The binder covers a patch of its target where several helices and the loops beside them come together. The patch is mixed: small residues and exposed greasy side chains in the middle, a tryptophan standing at one edge, and a group of acidic side chains along another. The target is phosphoribosylanthranilate isomerase from Spirosomataceae, an enzyme of tryptophan biosynthesis. Structures and binding effects alike are computed here; nothing was measured, and whether any of these designs really binds is unknown.

Target sequence: MLKKEVLVNGISNLSDARYCAGMFVDYLCFELNADHPDFIPVEKMVEIKNWVSGPKIGGRISNWPEELTNEQWQDLGLDFIIIDDISLINASRARVGELFFEVKESSDTQDLDNFEHILISDDSLVGQINHASLFVGGNIGLDNLEEKVENEAIKGLALKGNHEDKPGESKYEDLMDVLEALEEED

Starting binder sequence: MSASDRITLLRRDEKPTEDGTVRIATYRAELRGRPAVHVILTRDGDRPYAALLERRDGRLVEVDGRLDAASFTDPDDREVVRRVVAELQR

Predicted complex (target, then binder):
């Protein structure tokens, strides 16, 4: 078990998904927006999803692609979707049972009770969000982890699953270190 | 990996796919003081798959290496591991 709930963004391969599942991760999230550098086609997501069990499986959507019908999306069996635009609520509810809403500015705090979870990447927003299921992302590593674990206003953490060696991006070693540090002692 | 008390079954699931039902067993282990993950998978008509996912030199590595069937608590999982080990030794 982990000291906080964990969502991992940017899953791109089966070994990473299986590792996260064995490390008690609660949510595995695929990047489904085609313009994003971590984008995964739906077909690849299904290939990974079919061989992994434990975590809830979902995706990040900023614009729903029109190539699949509501029924086809429902048949994929996604557990959740992360959206960042209120206008997407109705389409998203037609397709999944759980929604994360990503709040980027303090002005986006209306109607938050319409969502099962709230996600922020800016720590300054923690005190401005009143929600039972607040997830905090951004640059999380061993150097700031204890502060977030001790904060009772934070229900979960959103960690980066992408591990390419690019300037300014977290390495996969950071994900593994954070997951190990989050394990509860028996 | 010889210490059976360091391997724990986390979950066992069945998932329908268009090519048949996949059966997945996930175990946790400890290697050199760090957590590792065993995955055991079967689907009717396919070769069974078993692997160890471990951290090595700052990376996640999938290792087909030495698997010890006696370390797993479920008899069906032990039989899958025995089959995989026998095939690797051919």
């Amino acid at each position: 078990m982990l000291k906080k709930e964990v969502l991992v963004n940017g899953i791109s391969n089966l070994s990473d998904a299986r590792y996260c599942a064995g490390m008690f991760v609660d949510y595995l999230c695929f990047e489904l927006n085609a313009d994003h550098p971590d984008f995964i086609p739906v077909e690849k997501m299904v290939e990974i999803k079919n061989w992994v069990s434990g975590p809830k499986i979902g995706g990040r959507i900023s614009n729903w692609p029109e190539e699949l019908t509501n029924e086809q999306w429902q048949d994929l069996g996604l557990d959740f979707i992360i959206i960042d635009d209120i206008s997407l609520i109705n389409a998203s509810r037609a397709r999944v049972g759980e929604l994360f809403f990503e709040v980027k500015e303090s002005s986006d705090t209306q109607d938050l009770d319409n969502f099962e979870h709230i996600l922020i990447s800016d720590d300054s927003l923690v005190g401005q969000i009143n929600h039972a299921s607040l997830f905090v992302g951004g640059n999380i590593g061993l150097d700031n982890l204890e502060e977030k674990v001790e904060n009772e206003a934070i229900k979960g953490l959103a960690l980066k699953g992408n591990h390419e060696d690019k300037p300014g991006e977290s390495k996969y070693e950071d994900l593994m270190d954070v997951l190990e540090a989050l394990e509860e002692e028996d | 990996m010889s210490a059976s008390d360091r391997i724990t079954l986390l979950r066992r699931d069945e998932k329908p796919t268009e090519d048949g039902t996949v059966r997945i067993a996930t175990y946790r282990a400890e290697l050199r003081g760090r957590p590792a993950v065993h995955v055991i998978l079967t689907r009717d008509g396919d070769r069974p798959y078993a692997a160890l996912l471990e951290r090595r030199d700052g990376r996640l590595v999938e290792v087909d290496g030495r698997l010890d069937a006696a370390s797993f608590t479920d008899p069906d999982d032990r039989e899958v591991v025995r089959r995989v080990v026998a095939e690797l030794q051919r």

The starting binder, a minibinder, meets this patch mostly through its strands. In the model, binder L10 lies against target G22 and F24, V37 against Y19 and G22, and L60 against S15, Y19 and Y172. Binder V22, I24, L41 and R43 gather around target W51. Three binder arginines face the acidic side: R28 forms a salt bridge with E183, R34 with E180, and R55 with E173, D177 and E180. The side chains of binder R11 and K15 hydrogen-bond to the target's backbone, R11 at A21 and S53, K15 at K49 and V52. This design is the first baseline.

It is V22T/L41K whose consequences for binding are reported here: binding is predicted to worsen. Both binder residues sit on strands beside target W51, and both replacements still touch it in the model. K41, however, now lies near target R18, and like charges repel, which may account for part of the loss. T22 also brings a polar group to a greasy contact, so the two effects cannot be separated. The baseline stays as it was.

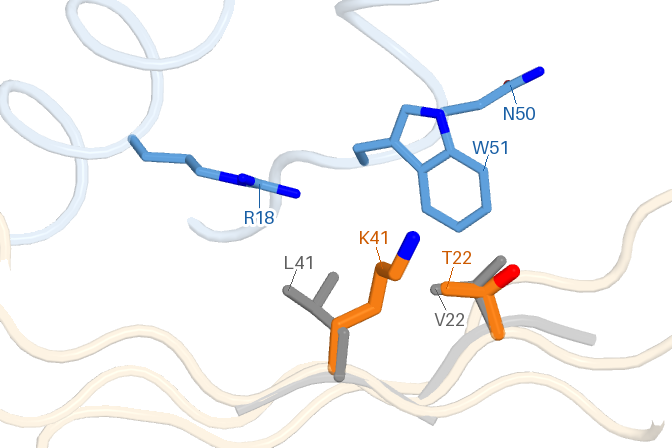
Close-up of V22T/L41K with target residues R18, N50 and W51, the old side chains in gray, the new ones in orange and the target in blue. Only one of the repeated predictions is pictured each time, with dashes for its possible hydrogen bonds; the description keeps to bonds found in a majority of the models.

Benchmarked against the baseline, the L10A/I24L mutant is predicted to rank far lower for binding. Binder L10, on the first strand, covers target G22 and F24; I24, on the second, covers W51 and V52. The mutant's placement on the target cannot be modelled with confidence, so its new contacts cannot be read. Alanine is much smaller than leucine and probably leaves F24 less well covered, though I24L may share the blame. The baseline is kept.

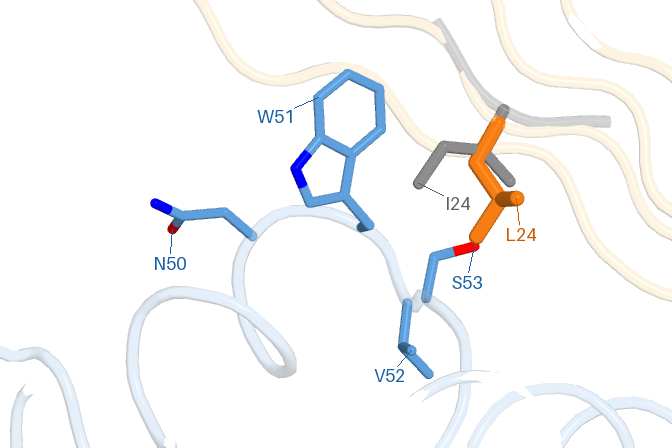
Close-up of I24L, laid onto the earlier design's pose, with target residues N50, W51, V52 and S53.

In the L10F/T26V/V39I mutant, the binder's hold on the target is predicted to be much weaker. L10 lies against target G22 and F24, T26 makes only slight contact with G22 and S53, and V39 rests on R18. All three replacements are hydrophobic, so lost greasiness is not the explanation. Phenylalanine is bulkier than leucine and may crowd the surface at position 10, but no trustworthy pose is available to show it, and the other two changes remain suspects. The baseline does not move.

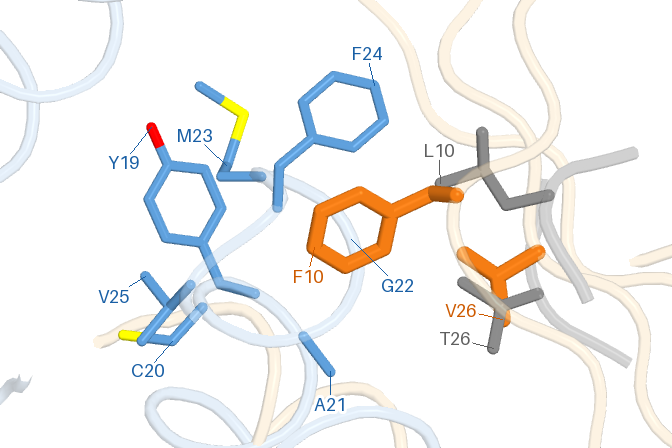
Close-up of L10F/T26V, laid onto the earlier design's pose, with target residues Y19 to V25.

It is R28Y/R55K whose consequences for binding are reported here: binding is predicted to worsen greatly. Binder R28 touches target M23 and F24 and pairs with E183; R55 touches M176 and pairs with E173, D177 and E180. Tyrosine is uncharged, so the salt bridge to E183 is presumably lost. Lysine keeps the positive charge at 55, yet that does not rescue the pair. The model settles on no reliable arrangement, and the baseline is unchanged.

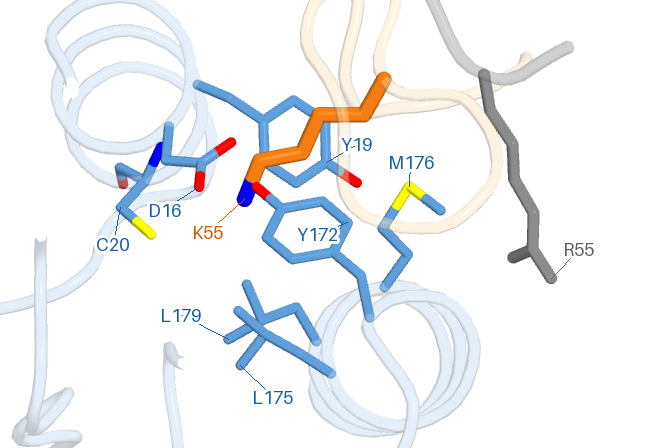
Close-up of R55K, laid onto the earlier design's pose, with target residues including D16, Y19, Y172 and M176.

Benchmarked against the baseline, the K15E/L60F mutant is predicted to rank far lower for binding. Binder K15, on the first strand, sits near target K49 and N50, and its side chain hydrogen-bonds to the backbone of K49 and V52. L60, on the fifth strand, covers S15, Y19 and Y172. Charge alone would favor glutamate beside K49, so the result points elsewhere, perhaps to the hydrogen bonds made by the lysine. With the binder's position uncertain, neither replacement can be singled out. The baseline stands.

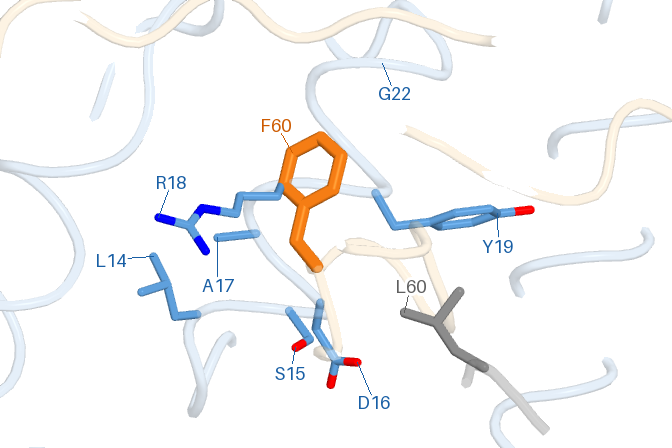
Close-up of L60F, laid onto the earlier design's pose, with target residues including S15, R18, Y19 and G22.

In the R28Q/R34Y mutant, the binder's hold on the target is predicted to be much weaker. R28 and R34, on neighboring binder strands, form salt bridges with target E183 and E180 respectively. Glutamine and tyrosine are both uncharged, so neither can replace those pairings, which is a likely reason for the loss. The prediction gives no dependable view of what the new side chains touch. The baseline remains in place.

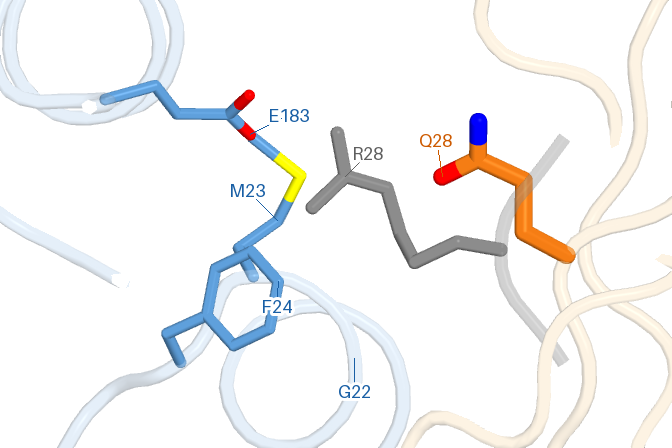
Close-up of R28Q, laid onto the earlier design's pose, with target residues G22, M23, F24 and E183.

It is V37I/L41V whose consequences for binding are reported here: binding is predicted to improve. Both positions lie on the binder's third strand. I37 keeps its contact with target G22, although the one to Y19 is no longer seen, and V41 still rests on W51. One side chain grows slightly and the other shrinks, while both stay hydrophobic, which suggests that small adjustments of size matter here. The contacts do not show which replacement helps. Both are carried forward into the new baseline.

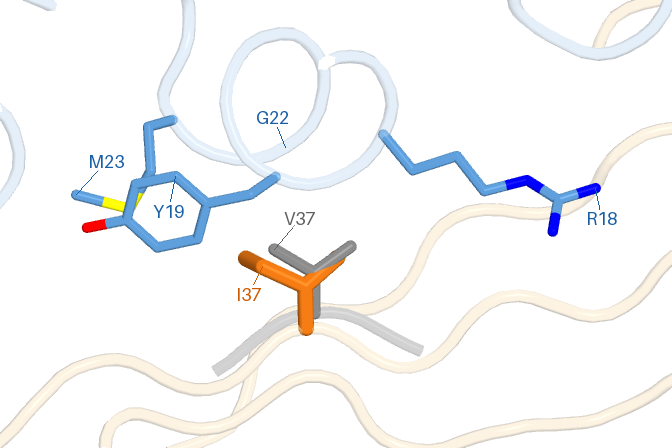
Close-up of V37I with target residues R18, Y19, G22 and M23.

Benchmarked against the baseline, the T17V/I24V/R43E mutant is predicted to rank far lower for binding. Binder T17, in a loop, touches target N50; I24 covers W51 and V52; R43, in another loop, lies against W51. Valine is smaller than isoleucine and may cover W51 less fully, while R43E reverses a charge beside the same residue. The complex is not modelled firmly enough to say more, and the three effects are tangled together. The baseline holds its place.

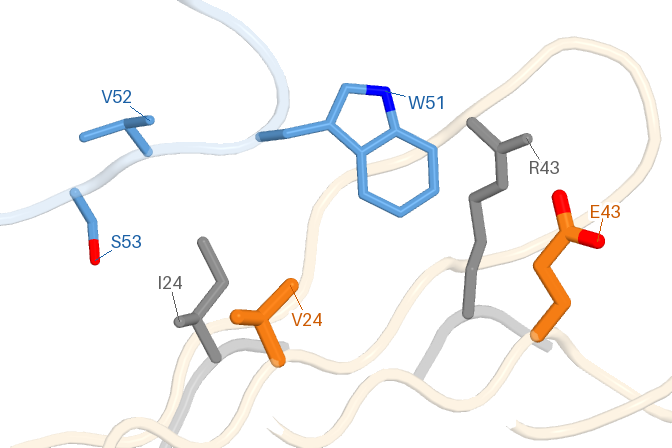
Close-up of I24V/R43E, laid onto the earlier design's pose, with target residues W51, V52 and S53.

In the L10V/D64E/V85L mutant, the binder's hold on the target is predicted to be much stronger. Only position 10 touches the target: V10 keeps the contact with F24 and gives up the one with G22. Residues 64, in a loop, and 85, in the helix, have no lasting contact before or after. Valine is a little smaller than leucine but still greasy, which may suit this spot. Elsewhere, binder I37 now reaches target M23 and L53 reaches S15. No single replacement can be credited. All three join the baseline.

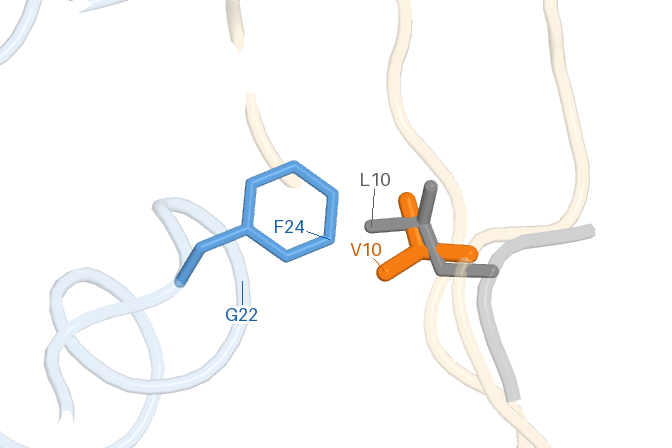
Close-up of L10V with target residues G22 and F24.

It is R11G/R43K/Y49E whose consequences for binding are reported here: binding is predicted to worsen greatly. In the baseline, the side chain of binder R11 hydrogen-bonds to the backbone of target A21 and lies against G54. Glycine has no side chain to do this, and only a faint touch on S53 remains. K43 loses the contact with W51, and E49 loses a slight one with R18. The salt bridges from binder R34 to D177 and E180 also vanish, which the replacements do not directly explain. The baseline is retained.

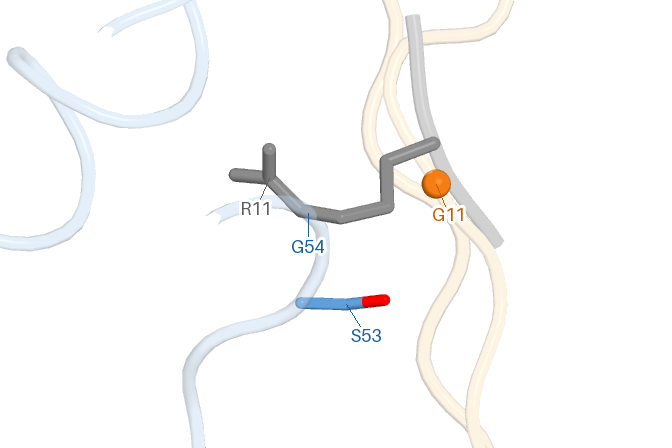
Close-up of R11G, with the old binder laid onto the new pose, and target residues S53 and G54.

Benchmarked against the baseline, the L60R/E62N mutant is predicted to rank far lower for binding. Both residues are on the binder's fifth strand. L60 covers target S15, Y19 and Y172, while E62 hydrogen-bonds to S15 and forms a salt bridge with R18. Arginine puts a charge where a greasy side chain sat, and asparagine is neutral, so the pairing with R18 is probably lost. The new interface is too uncertain to describe. The baseline is not replaced.

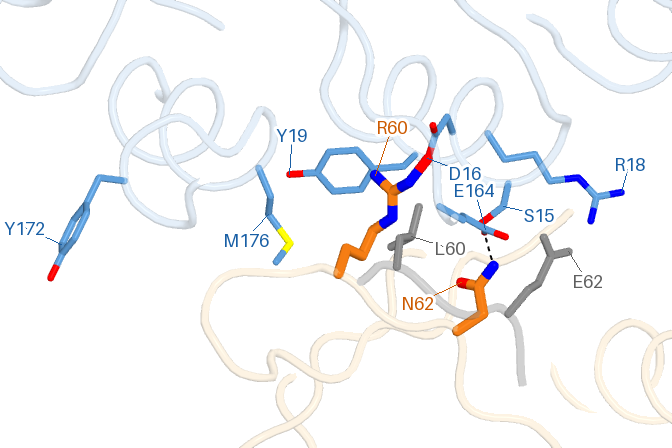
Close-up of L60R/E62N with target residues including S15, R18, Y19 and Y172.

In the K15G/I24L/R55W mutant, the binder's hold on the target is predicted to be much weaker. K15 touches target N50, V52 and S53 and hydrogen-bonds to the backbone of V52; I24 covers W51 and V52; R55 touches E173 and M176 and pairs with E173 and D177. Glycine and tryptophan both remove a positive charge, and with R55 the salt bridges presumably go too. The mutant has no well-defined placement, so the damage cannot be divided among the three. The baseline carries on.

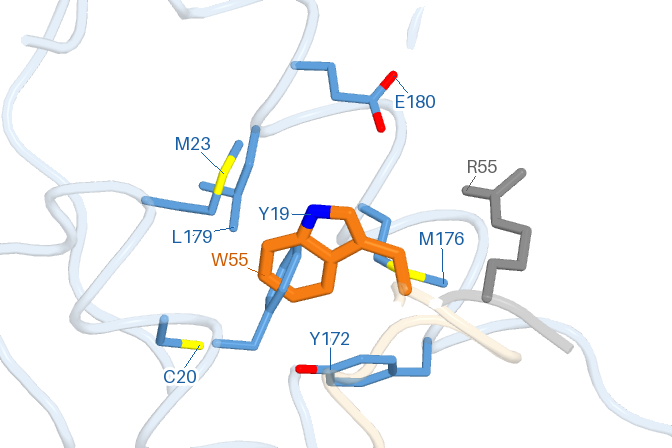
Close-up of R55W, laid onto the earlier design's pose, with target residues including Y19, M23, M176 and E180.

It is T26S/R55L whose consequences for binding are reported here: binding is predicted to worsen greatly. Binder T26, on the second strand, makes only slight contact with target G22, whereas R55, on the fourth, pairs with E173 and D177. Leucine could still meet M176, but it cannot balance the acidic charges, and that is the likelier source of trouble. The modelled pose is too doubtful to confirm it. The baseline is untouched.

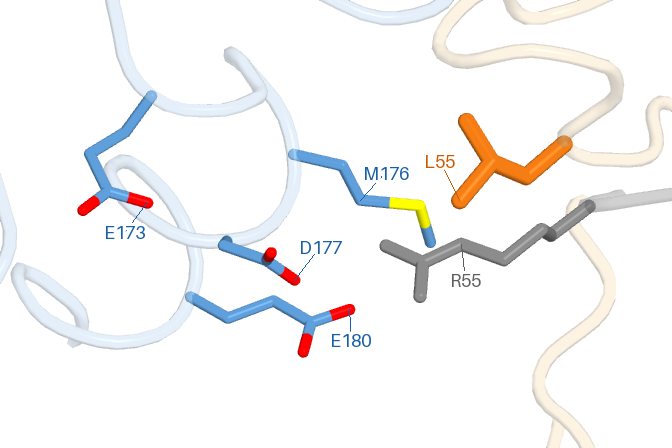
Close-up of R55L with target residues E173, M176, D177 and E180.

Benchmarked against the baseline, the R28A/P35T mutant is predicted to rank far lower for binding. Binder R28 holds target E183 through a salt bridge, and P35, on the third strand, lies against M23 and E180. Alanine is small and uncharged, so the salt bridge cannot form. Threonine is also more polar than proline beside M23, and the two changes are not tested apart. No steady arrangement emerges from the model. The baseline stays.

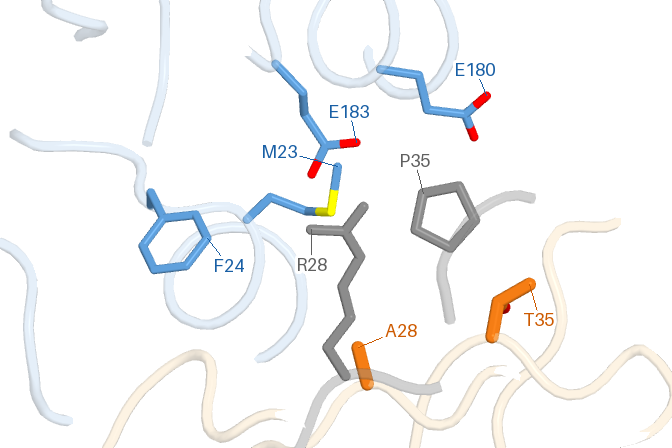
Close-up of R28A/P35T, laid onto the earlier design's pose, with target residues M23, F24, E180 and E183.

In the R43Y/D46E mutant, the binder's hold on the target is predicted to be much weaker. R43 rests on target W51, and Y43 no longer does, even though an aromatic side chain might have been expected to suit a tryptophan. Residue 46, in the same loop, has no lasting contact either way. Binder R34 loses its salt bridges with D177 and E180, while H38 gains Y19 and M23, and I40 gains R18. Why so much changes is not clear from the contacts. The baseline is kept as it is.

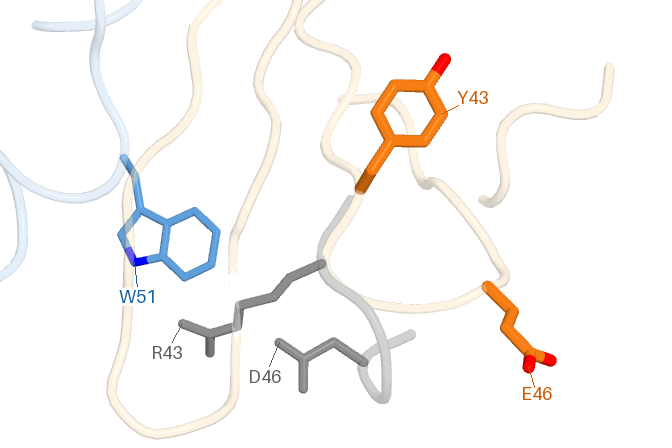
Close-up of R43Y/D46E with target residue W51.

It is R34K/P35L/R43E whose consequences for binding are reported here: binding is predicted to worsen greatly. L35 keeps the contacts that P35 made with target M23 and E180. K34, although still positively charged, no longer pairs with D177 and E180, and E43 leaves W51. The lost salt bridges are a plausible cause, with the change at 43 possibly adding to it. Binder K15 and I24 also lose V52. The baseline is not updated.

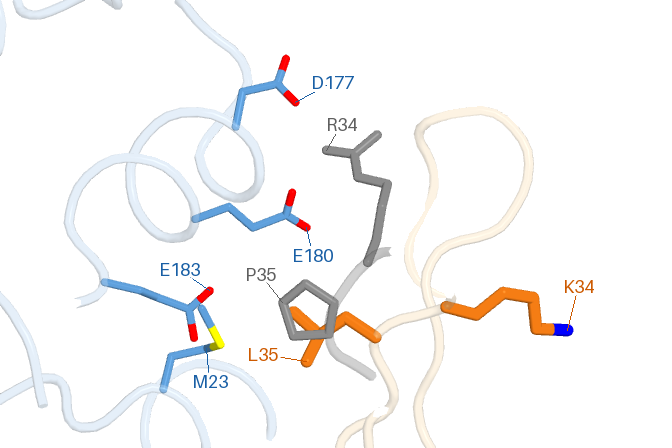
Close-up of R34K/P35L with target residues M23, D177, E180 and E183.

Benchmarked against the baseline, the R34L/R55Y mutant is predicted to rank far lower for binding. Two binder arginines facing the acidic side are replaced together. L34 has no lasting contact, and Y55 keeps M176 but not the salt bridges with E173 and D177. Two uncharged side chains now face acidic ones, which probably explains much of the loss. The binder also shifts in the model: V22 leaves W51, K15 and I24 leave V52, and R11 moves onto F24. The baseline persists.

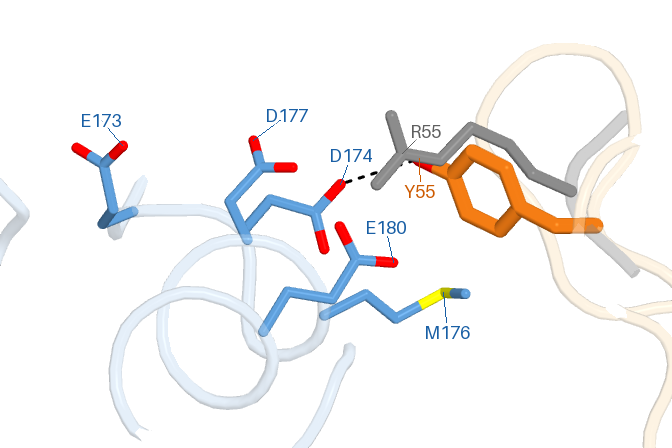
Close-up of R55Y with target residues E173, D174, M176, D177 and E180.

In the V22T/I24V mutant, the binder's hold on the target is predicted to be much weaker. T22 still touches target W51, but V24 only grazes W51 and S53, where I24 had covered W51 and V52. The shorter side chain at 24 may explain this, though T22 is also more polar than valine. Nearby, binder D13 loses its hydrogen bond to S53, and K15 loses N50 and V52. The baseline remains the design to beat.

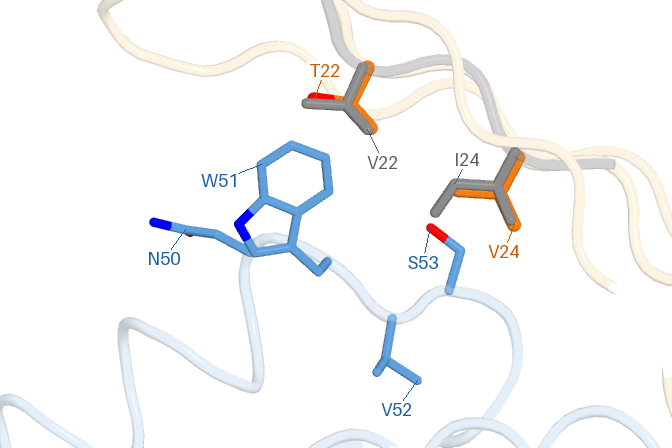
Close-up of V22T/I24V with target residues N50, W51, V52 and S53.

The best design is therefore the one carrying V37I/L41V and L10V/D64E/V85L, predicted to bind far better than the starting binder.

Final binder sequence: MSASDRITLVRRDEKPTEDGTVRIATYRAELRGRPAIHVIVTRDGDRPYAALLERRDGRLVEVEGRLDAASFTDPDDREVVRRVLAELQR

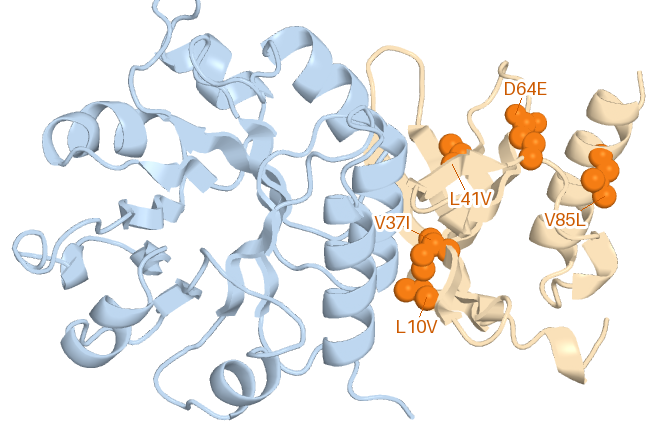
The whole final complex, target in pale blue and binder in pale orange, with the side chains that differ from the start shown as orange spheres.

What the predictions favor on this target is a greasy center held between charged and polar contacts. At the center, binder position 10 calls for a hydrophobic side chain of moderate size against F24: valine appears in the best design, while alanine and phenylalanine appear only in mutants that fare far worse. Isoleucine at 37 and leucine at 53 and 60 cover the neighborhood of G22, Y19 and Y172, and both phenylalanine and arginine at 60 accompany heavy predicted losses.

Around W51, the predictions favor valine at 22 and 41, isoleucine at 24 and arginine at 43. Threonine at 22, leucine or valine at 24, and glutamate, lysine or tyrosine at 43 all occur in losing mutants, as does lysine at 41.

On the acidic side, the predictions favor arginine at 28, 34 and 55, facing E183, E180, D177 and E173. Uncharged replacements go with large losses at all three, and lysine does no better at 34 or 55, so positive charge alone does not seem sufficient. Polar contacts matter at the edges too: R11 and K15 reach the target's backbone, D13 meets S53, and E62 meets S15 and R18.

The things to avoid, then, are uncharged side chains opposite the acidic residues, polar or charged ones in the greasy center, and careless changes of size at 10 and 24. Because every mutant combined replacements, these lessons describe positions that travel with predicted gains or losses, not proven individual causes.